Student: The target is FliS, a flagellar export chaperone from Bacillota, with this sequence: MYATQKAYSQAGNAYKTNEIMTASAKKLVIMLYEGAVKFLKLAKLSMADGNIEKTHQSIVKAQNILTELMSTLNFEEGGDIAKNLMALYEYMYQKTIRANVEKNPEHLDEVITFLEDLRDTWNQL

The starting design is a 67-residue minibinder: MSRRYDFSEEDEEEVARYFPGMSANEFLDELEDLLENREPARRLLRSLSAEEWREALRRFLGEEEEQ

Computed backbone of the complex, before any changes:
Amino acid sequence: MYATQKAYSQAGNAYKTNEIMTASAKKLVIMLYEGAVKFLKLAKLSMADGNIEKTHQSIVKAQNILTELMSTLNFEEGGDIAKNLMALYEYMYQKTIRANVEKNPEHLDEVITFLEDLRDTWNQL
Amino acid sequence: MSRRYDFSEEDEEEVARYFPGMSANEFLDELEDLLENREPARRLLRSLSAEEWREALRRFLGEEEEQ
């Protein structure tokens, strides 16, 4: 009885995970923005704990996501849009550097707000 | 995979809103696995049109749609 319920629960989780991996491009964008938000929030918690190594590791993971977003820009077709997004992503990247150097979570708060707004925008499209 | 941190209830709800049935830690593990094989993700992201990005950017800035 309970083994059957456990099997259904595990299958449901795997099914939802596969659904995420097969999601549309919009879902992947949302996944990248949400992931960056979560890594930066983790960095803030690690800063509050004084854990310099975890702070750095979490920031780098967010930076890797920003780099992936930058790598997808199409300057040949995107024109001003691609330039504006590149500038925004570069600004956010620089803010994460400053946050890590200064151990100042306020820089991360700003980046988190940008990423949350972008995430929410894509969810509305 | 190990738990890395206890995310707040709000953070867990944010993840669940977009990815039902996942904890924030599970979500991050899946994302990192995806990024280890980045070429399929890049192809998918590049399929988004300039118009979709323009609309997203306008809404992001736009609390200024012409407002």

How does it sit?

Tutor: Its first two helices lie against the target's stretch from Lys27 to Leu42. The third meets target Leu28, Glu68 and Thr72, and the fourth reaches target Leu85, Phe114 and Trp122. All structures and binding effects here are predictions, not experimental findings.

Student: What happens with serine in place of Met22, a binder loop residue with no lasting target contact?

Tutor: Predicted affinity falls sharply, and the mutant cannot be placed reliably on the target. Interface contacts don't explain this; methionine may support the binder's own fold.

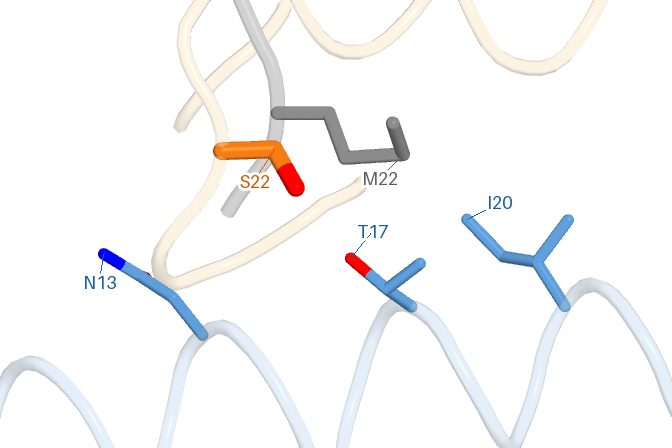
Serine in place of Met22, overlaid on the earlier pose near target Asn13, Thr17 and Ile20, with the old side chain gray, the new one orange and target residues blue. Throughout, dashed lines are the polar contacts of just the one model drawn; some don't hold up in repeat predictions, and the text doesn't count them.

Student: In the binder's first helix, Glu14 forms salt bridges with target Lys38, Lys41 and Arg119, but lies near target Glu34 and Glu116. What about leucine in its place?

Tutor: The modelled interface deteriorates badly, leaving no trustworthy pose. Leucine cannot pair with those positive charges, whose attraction probably outweighs repulsion from the nearby acids.

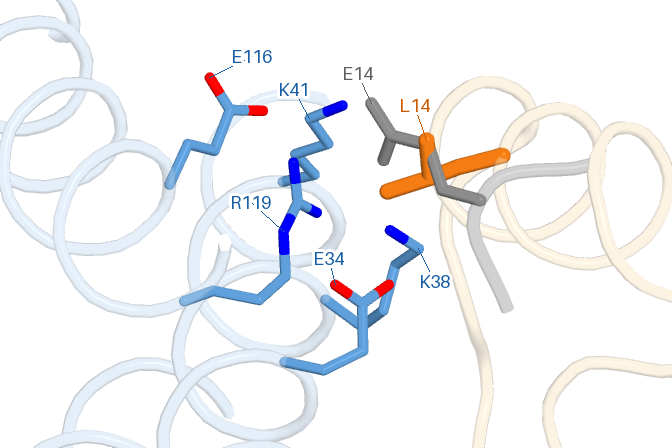
Leucine in place of Glu14, overlaid on the earlier pose near target Lys38, Lys41 and Arg119.

Student: And aspartate in place of Glu52, which rests on target Trp122 from the fourth helix?

Tutor: Predicted affinity holds about level, so glutamate stays. The shorter acid still reaches that tryptophan, suggesting the extra length adds little.

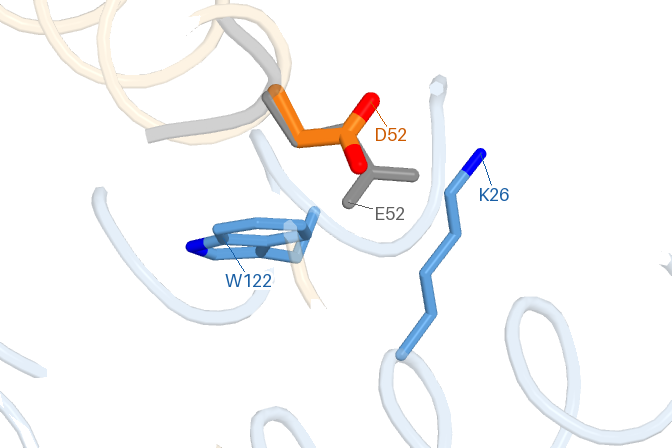
Aspartate in place of Glu52, beside target Lys26 and Trp122.

Student: Binder Leu48 sits in a loop against target Ala25 and Trp122. What does alanine do in its place?

Tutor: It brings a large fall in predicted affinity, with no dependable pose. A methyl group is probably too small to fill the space between those residues.

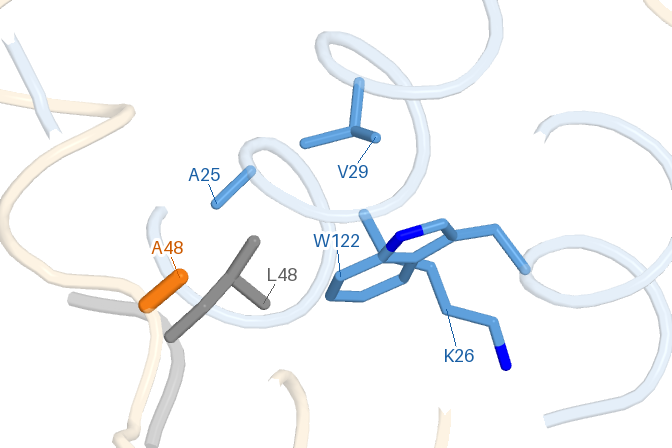
Alanine in place of Leu48, with target Ala25, Val29 and Trp122.

Student: What about proline in place of Arg38, the third-helix residue that forms a salt bridge with target Glu68?

Tutor: Predicted affinity rises greatly, and this mutant becomes the running best. Proline lies against the same glutamate, and binder Ala41 gains contact with target Leu28. Proline often suits the start of a helix, so its rigidity may be worth more here than the salt bridge.

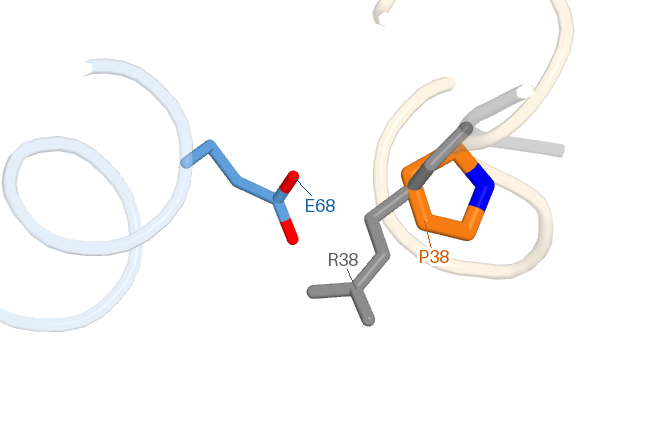
Proline in place of Arg38, beside target Glu68.

Student: With that proline carried forward, how about tryptophan in place of Leu48, between target Ala25 and Trp122?

Tutor: The modelled interface deteriorates severely. Tryptophan keeps both partners, but contacts shift elsewhere: binder Arg46 gains hydrogen bonds with target Leu73 and Asn74, while binder Trp53 loses target Val29. The ring probably displaces its neighbours. Taken with alanine, this suggests a site sized for leucine.

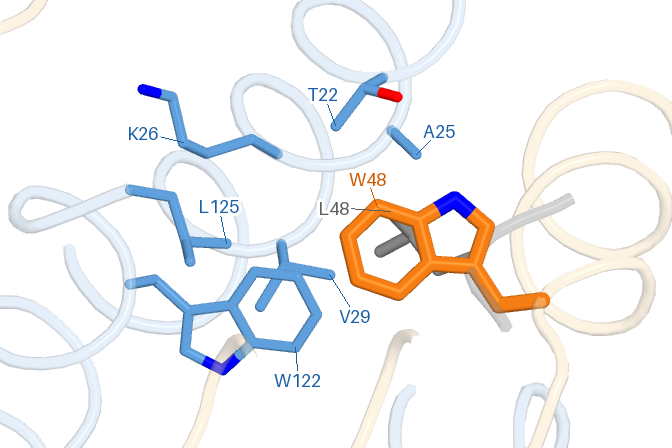
Tryptophan in place of Leu48, with target Ala25, Val29 and Trp122.

Student: In the running best, Leu57 on the fourth helix touches target Asn84. What follows from tryptophan in its place?

Tutor: The modelled interface improves, making this the running best. The ring contacts target Ile81, Leu85 and Leu88 as well as Asn84, and binder Ala50 now meets target Glu77. Tryptophan seems to cover a hydrophobic patch that leucine reaches poorly.

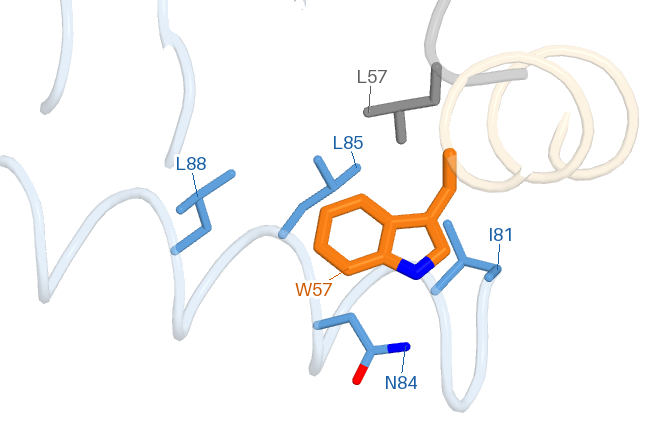
Tryptophan in place of Leu57, with target Ile81, Asn84, Leu85 and Leu88.

Student: And glutamine in place of Phe7, a loop residue lying against target Lys38 and Leu42?

Tutor: Predicted affinity falls. Glutamine touches target Leu45 instead. Despite some new contacts elsewhere, binder Tyr5 leaves target Leu42, and binder Asp11 loses its salt bridge to target Lys41. The phenyl ring probably anchors this end of the binder.

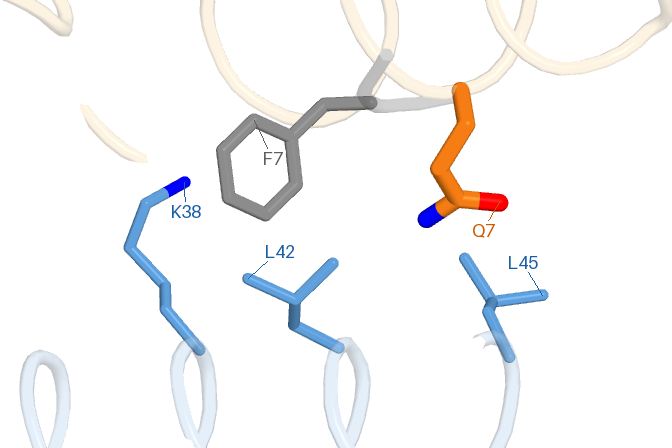
Glutamine in place of Phe7, with target Lys38, Leu42 and Leu45.

Student: Binder Arg42, in the third helix, pairs with target Glu68 and touches target Thr72. What if glutamate takes its place?

Tutor: There is little change in predicted affinity, and arginine stays. Glutamate touches both residues despite facing a like charge, while binder Ala50 loses target Glu77. This salt bridge apparently contributes little, perhaps because water screens it.

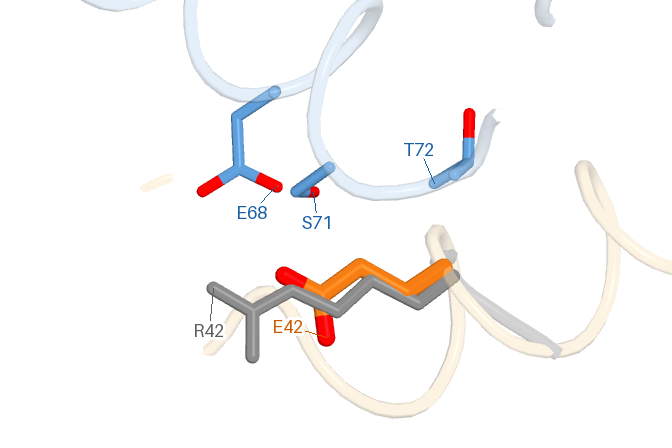
Glutamate in place of Arg42, with target Glu68, Ser71 and Thr72.

Student: How about tyrosine in place of Phe27, which lies on target Met31, Glu34 and Gly35 from the second helix?

Tutor: The modelled interface deteriorates. Tyrosine keeps those contacts and hydrogen-bonds to the backbone of target Met31 and Gly35, while binder Ala50 loses target Glu77. Burying a hydroxyl against that helix may cost more than the bonds return.

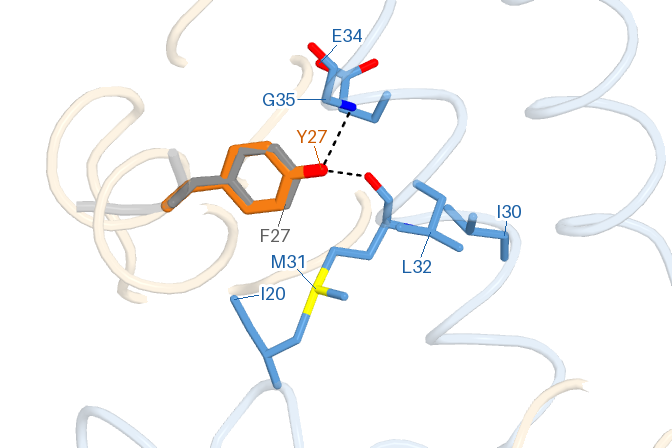
Tyrosine in place of Phe27, with target Met31, Glu34 and Gly35.

Student: Binder Tyr18, in the first helix, touches target Ile30, Arg119 and Asn123 and hydrogen-bonds to target Arg119 and Asp120. What about phenylalanine in its place?

Tutor: Predicted affinity is essentially unchanged, so tyrosine remains. The side-chain hydrogen bonds vanish, but the ring contacts persist, as does a backbone hydrogen bond to target Lys27. The ring seems to matter more than its hydroxyl.

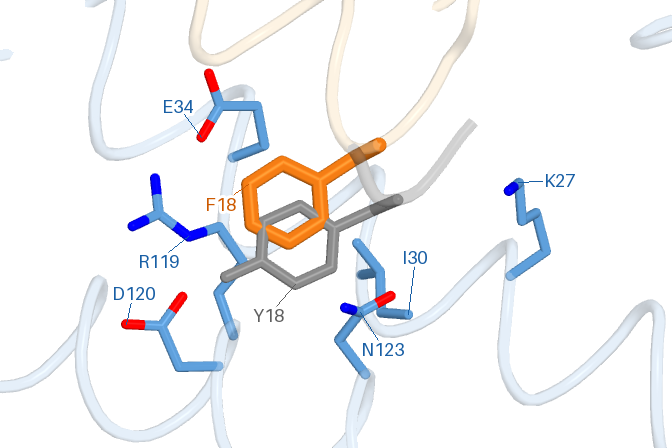
Phenylalanine in place of Tyr18, with target Ile30, Arg119, Asp120 and Asn123.

Student: And serine in place of Arg3, a loop residue without a regular target partner?

Tutor: The modelled interface is much the same, and the swap is not kept. Serine finds no partner either, so this position probably contributes little.

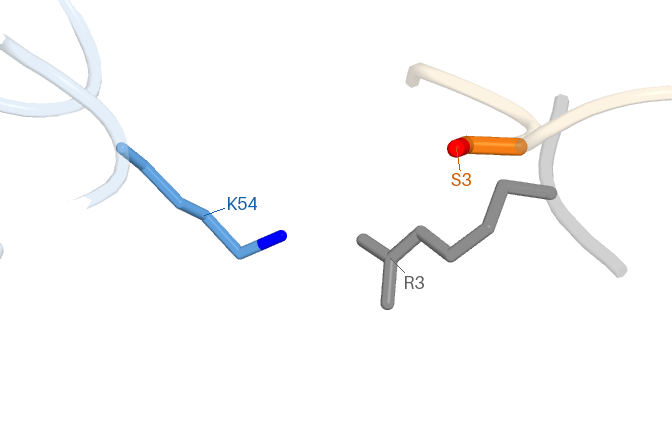
Serine in place of Arg3, with target Lys54.

Student: On the binder's fourth helix, Phe60 nestles among target Leu88, Phe114, Asp117 and Leu118. What does asparagine do in its place?

Tutor: Predicted affinity falls steeply. Asparagine only grazes target Asp117 and Thr121, and binder Arg42 loses target Thr72. A small polar amide presumably leaves this mostly hydrophobic site unfilled.

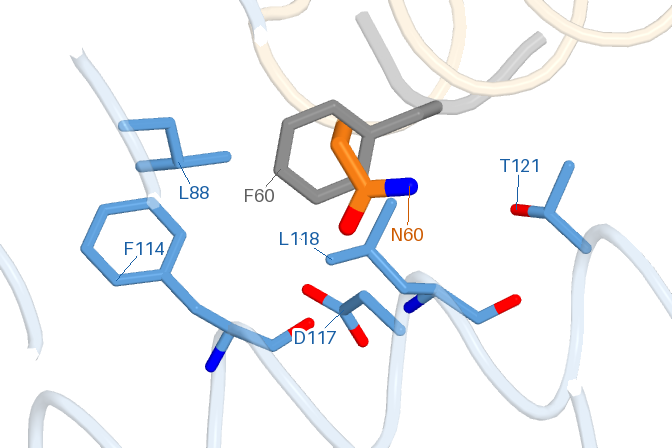
Asparagine in place of Phe60, with target Leu88, Phe114, Asp117 and Leu118.

Student: What about histidine in place of Trp57, which covers target Ile81, Asn84, Leu85 and Leu88?

Tutor: That swap makes the modelled interface deteriorate. Histidine keeps target Ile81 and Leu85 and hydrogen-bonds to target Trp122, but gives up the other partners. As the comparison with leucine suggests, broad coverage seems to count here.

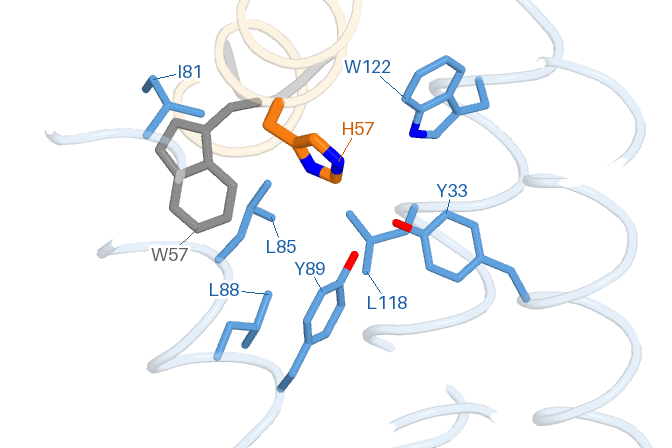
Histidine in place of Trp57, with target Ile81, Leu85, Leu88 and Trp122.

Student: Binder Trp53, on the same helix, contacts target Val29, Leu85 and Trp122. What happens with lysine in its place?

Tutor: Predicted affinity falls a long way. Of those partners, lysine retains only target Trp122. It probably lacks the breadth to span this hydrophobic site, where a charge is also costly to bury.

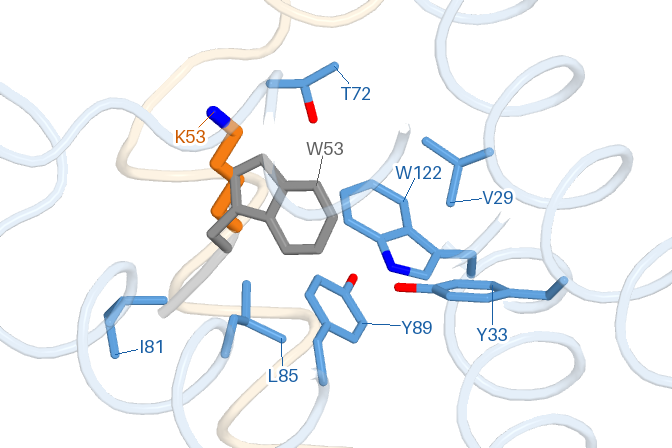
Lysine in place of Trp53, with target Val29, Leu85 and Trp122.

Student: And phenylalanine in place of Arg4, a loop residue with no persistent target contact in the running best?

Tutor: Predicted affinity hardly moves, so arginine stays. The ring makes no lasting contact either, and added hydrophobic bulk probably needs a surface to settle on.

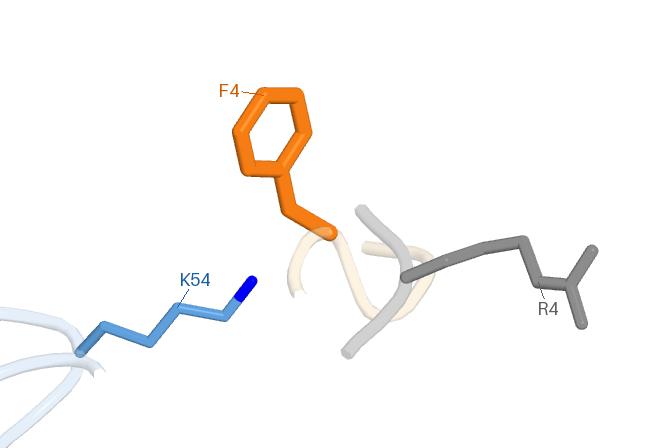
Phenylalanine in place of Arg4, with target Lys54 and the earlier binder overlaid on the new pose.

Student: How about alanine in place of Pro40, which touches target Met21 from the third helix?

Tutor: The modelled interface fares about equally, and proline is retained. Alanine lets go of that methionine, while binder Arg46 gains a hydrogen bond to the backbone of target Ser71. The lost contact may be minor, or offset by that bond.

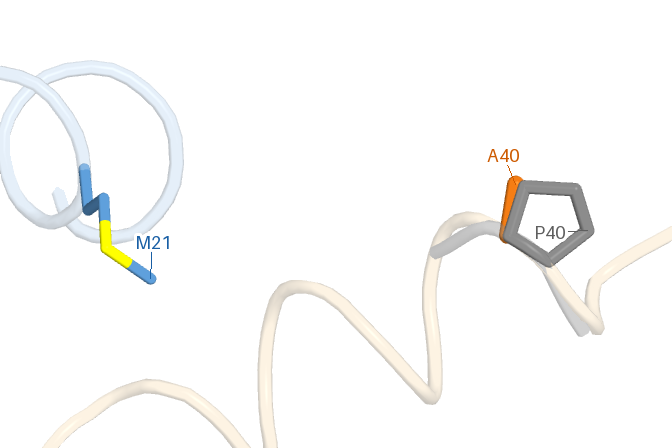
Alanine in place of Pro40, with target Met21.

Student: What about methionine in place of Trp53, amid target Val29, Leu85 and Trp122?

Tutor: Predicted affinity falls, though less than with lysine. Methionine merely brushes target Leu73, Ile81, Leu85 and Trp122. Together, the two mutants suggest that nonpolar character helps, but filling the site takes a broad ring.

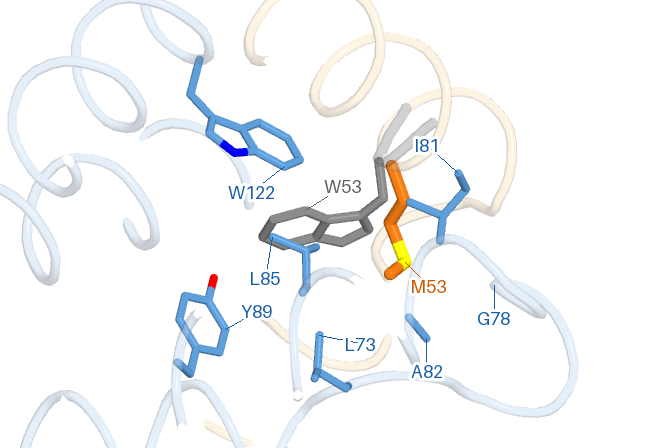
Methionine in place of Trp53, with target Leu73, Ile81, Leu85 and Trp122.

Student: Which design is best overall?

Tutor: The one with proline in place of Arg38 and tryptophan in place of Leu57. Its predicted affinity is far above the starting design's, and its interface is modelled with confidence. Its sequence is: MSRRYDFSEEDEEEVARYFPGMSANEFLDELEDLLENPEPARRLLRSLSAEEWREAWRRFLGEEEEQ

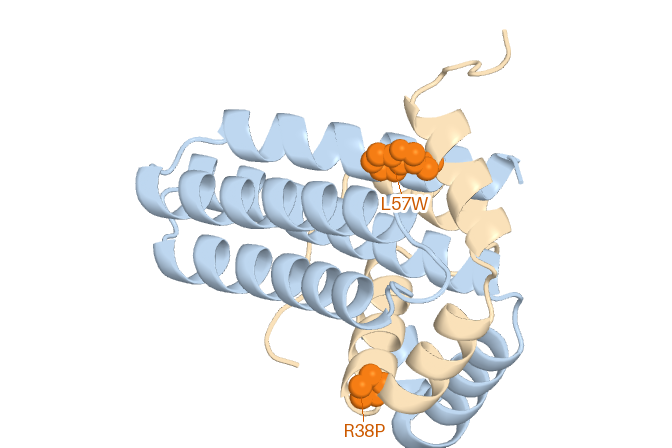
The final complex, with the target pale blue, the binder pale orange, and binder Pro38 and Trp57 as orange spheres.

Student: So what does this target want from a binder?

Tutor: The predictions favor large aromatic side chains along the binder's fourth helix: Trp53, Trp57 and Phe60, covering the hydrophobic surface around target Leu85, Leu88, Phe114 and Trp122. Elsewhere on the binder, they favor proline at 38, a medium-sized leucine at 48, and phenylalanines at 7 and 27. They also favor keeping binder Glu14 against the target's cluster of positive charges, and binder Met22, possibly for the fold. Binder position 18 accepts tyrosine or phenylalanine, and positions 3, 4, 40, 42 and 52 tolerate the one swap seen at each.

They argue against shrinking the aromatic anchors or making them polar, putting a tiny or very bulky side chain at binder position 48, adding a hydroxyl at 27, and trading the acid at 14 for a hydrophobic residue. In these models, a new hydrogen bond is no substitute for well-fitted nonpolar packing.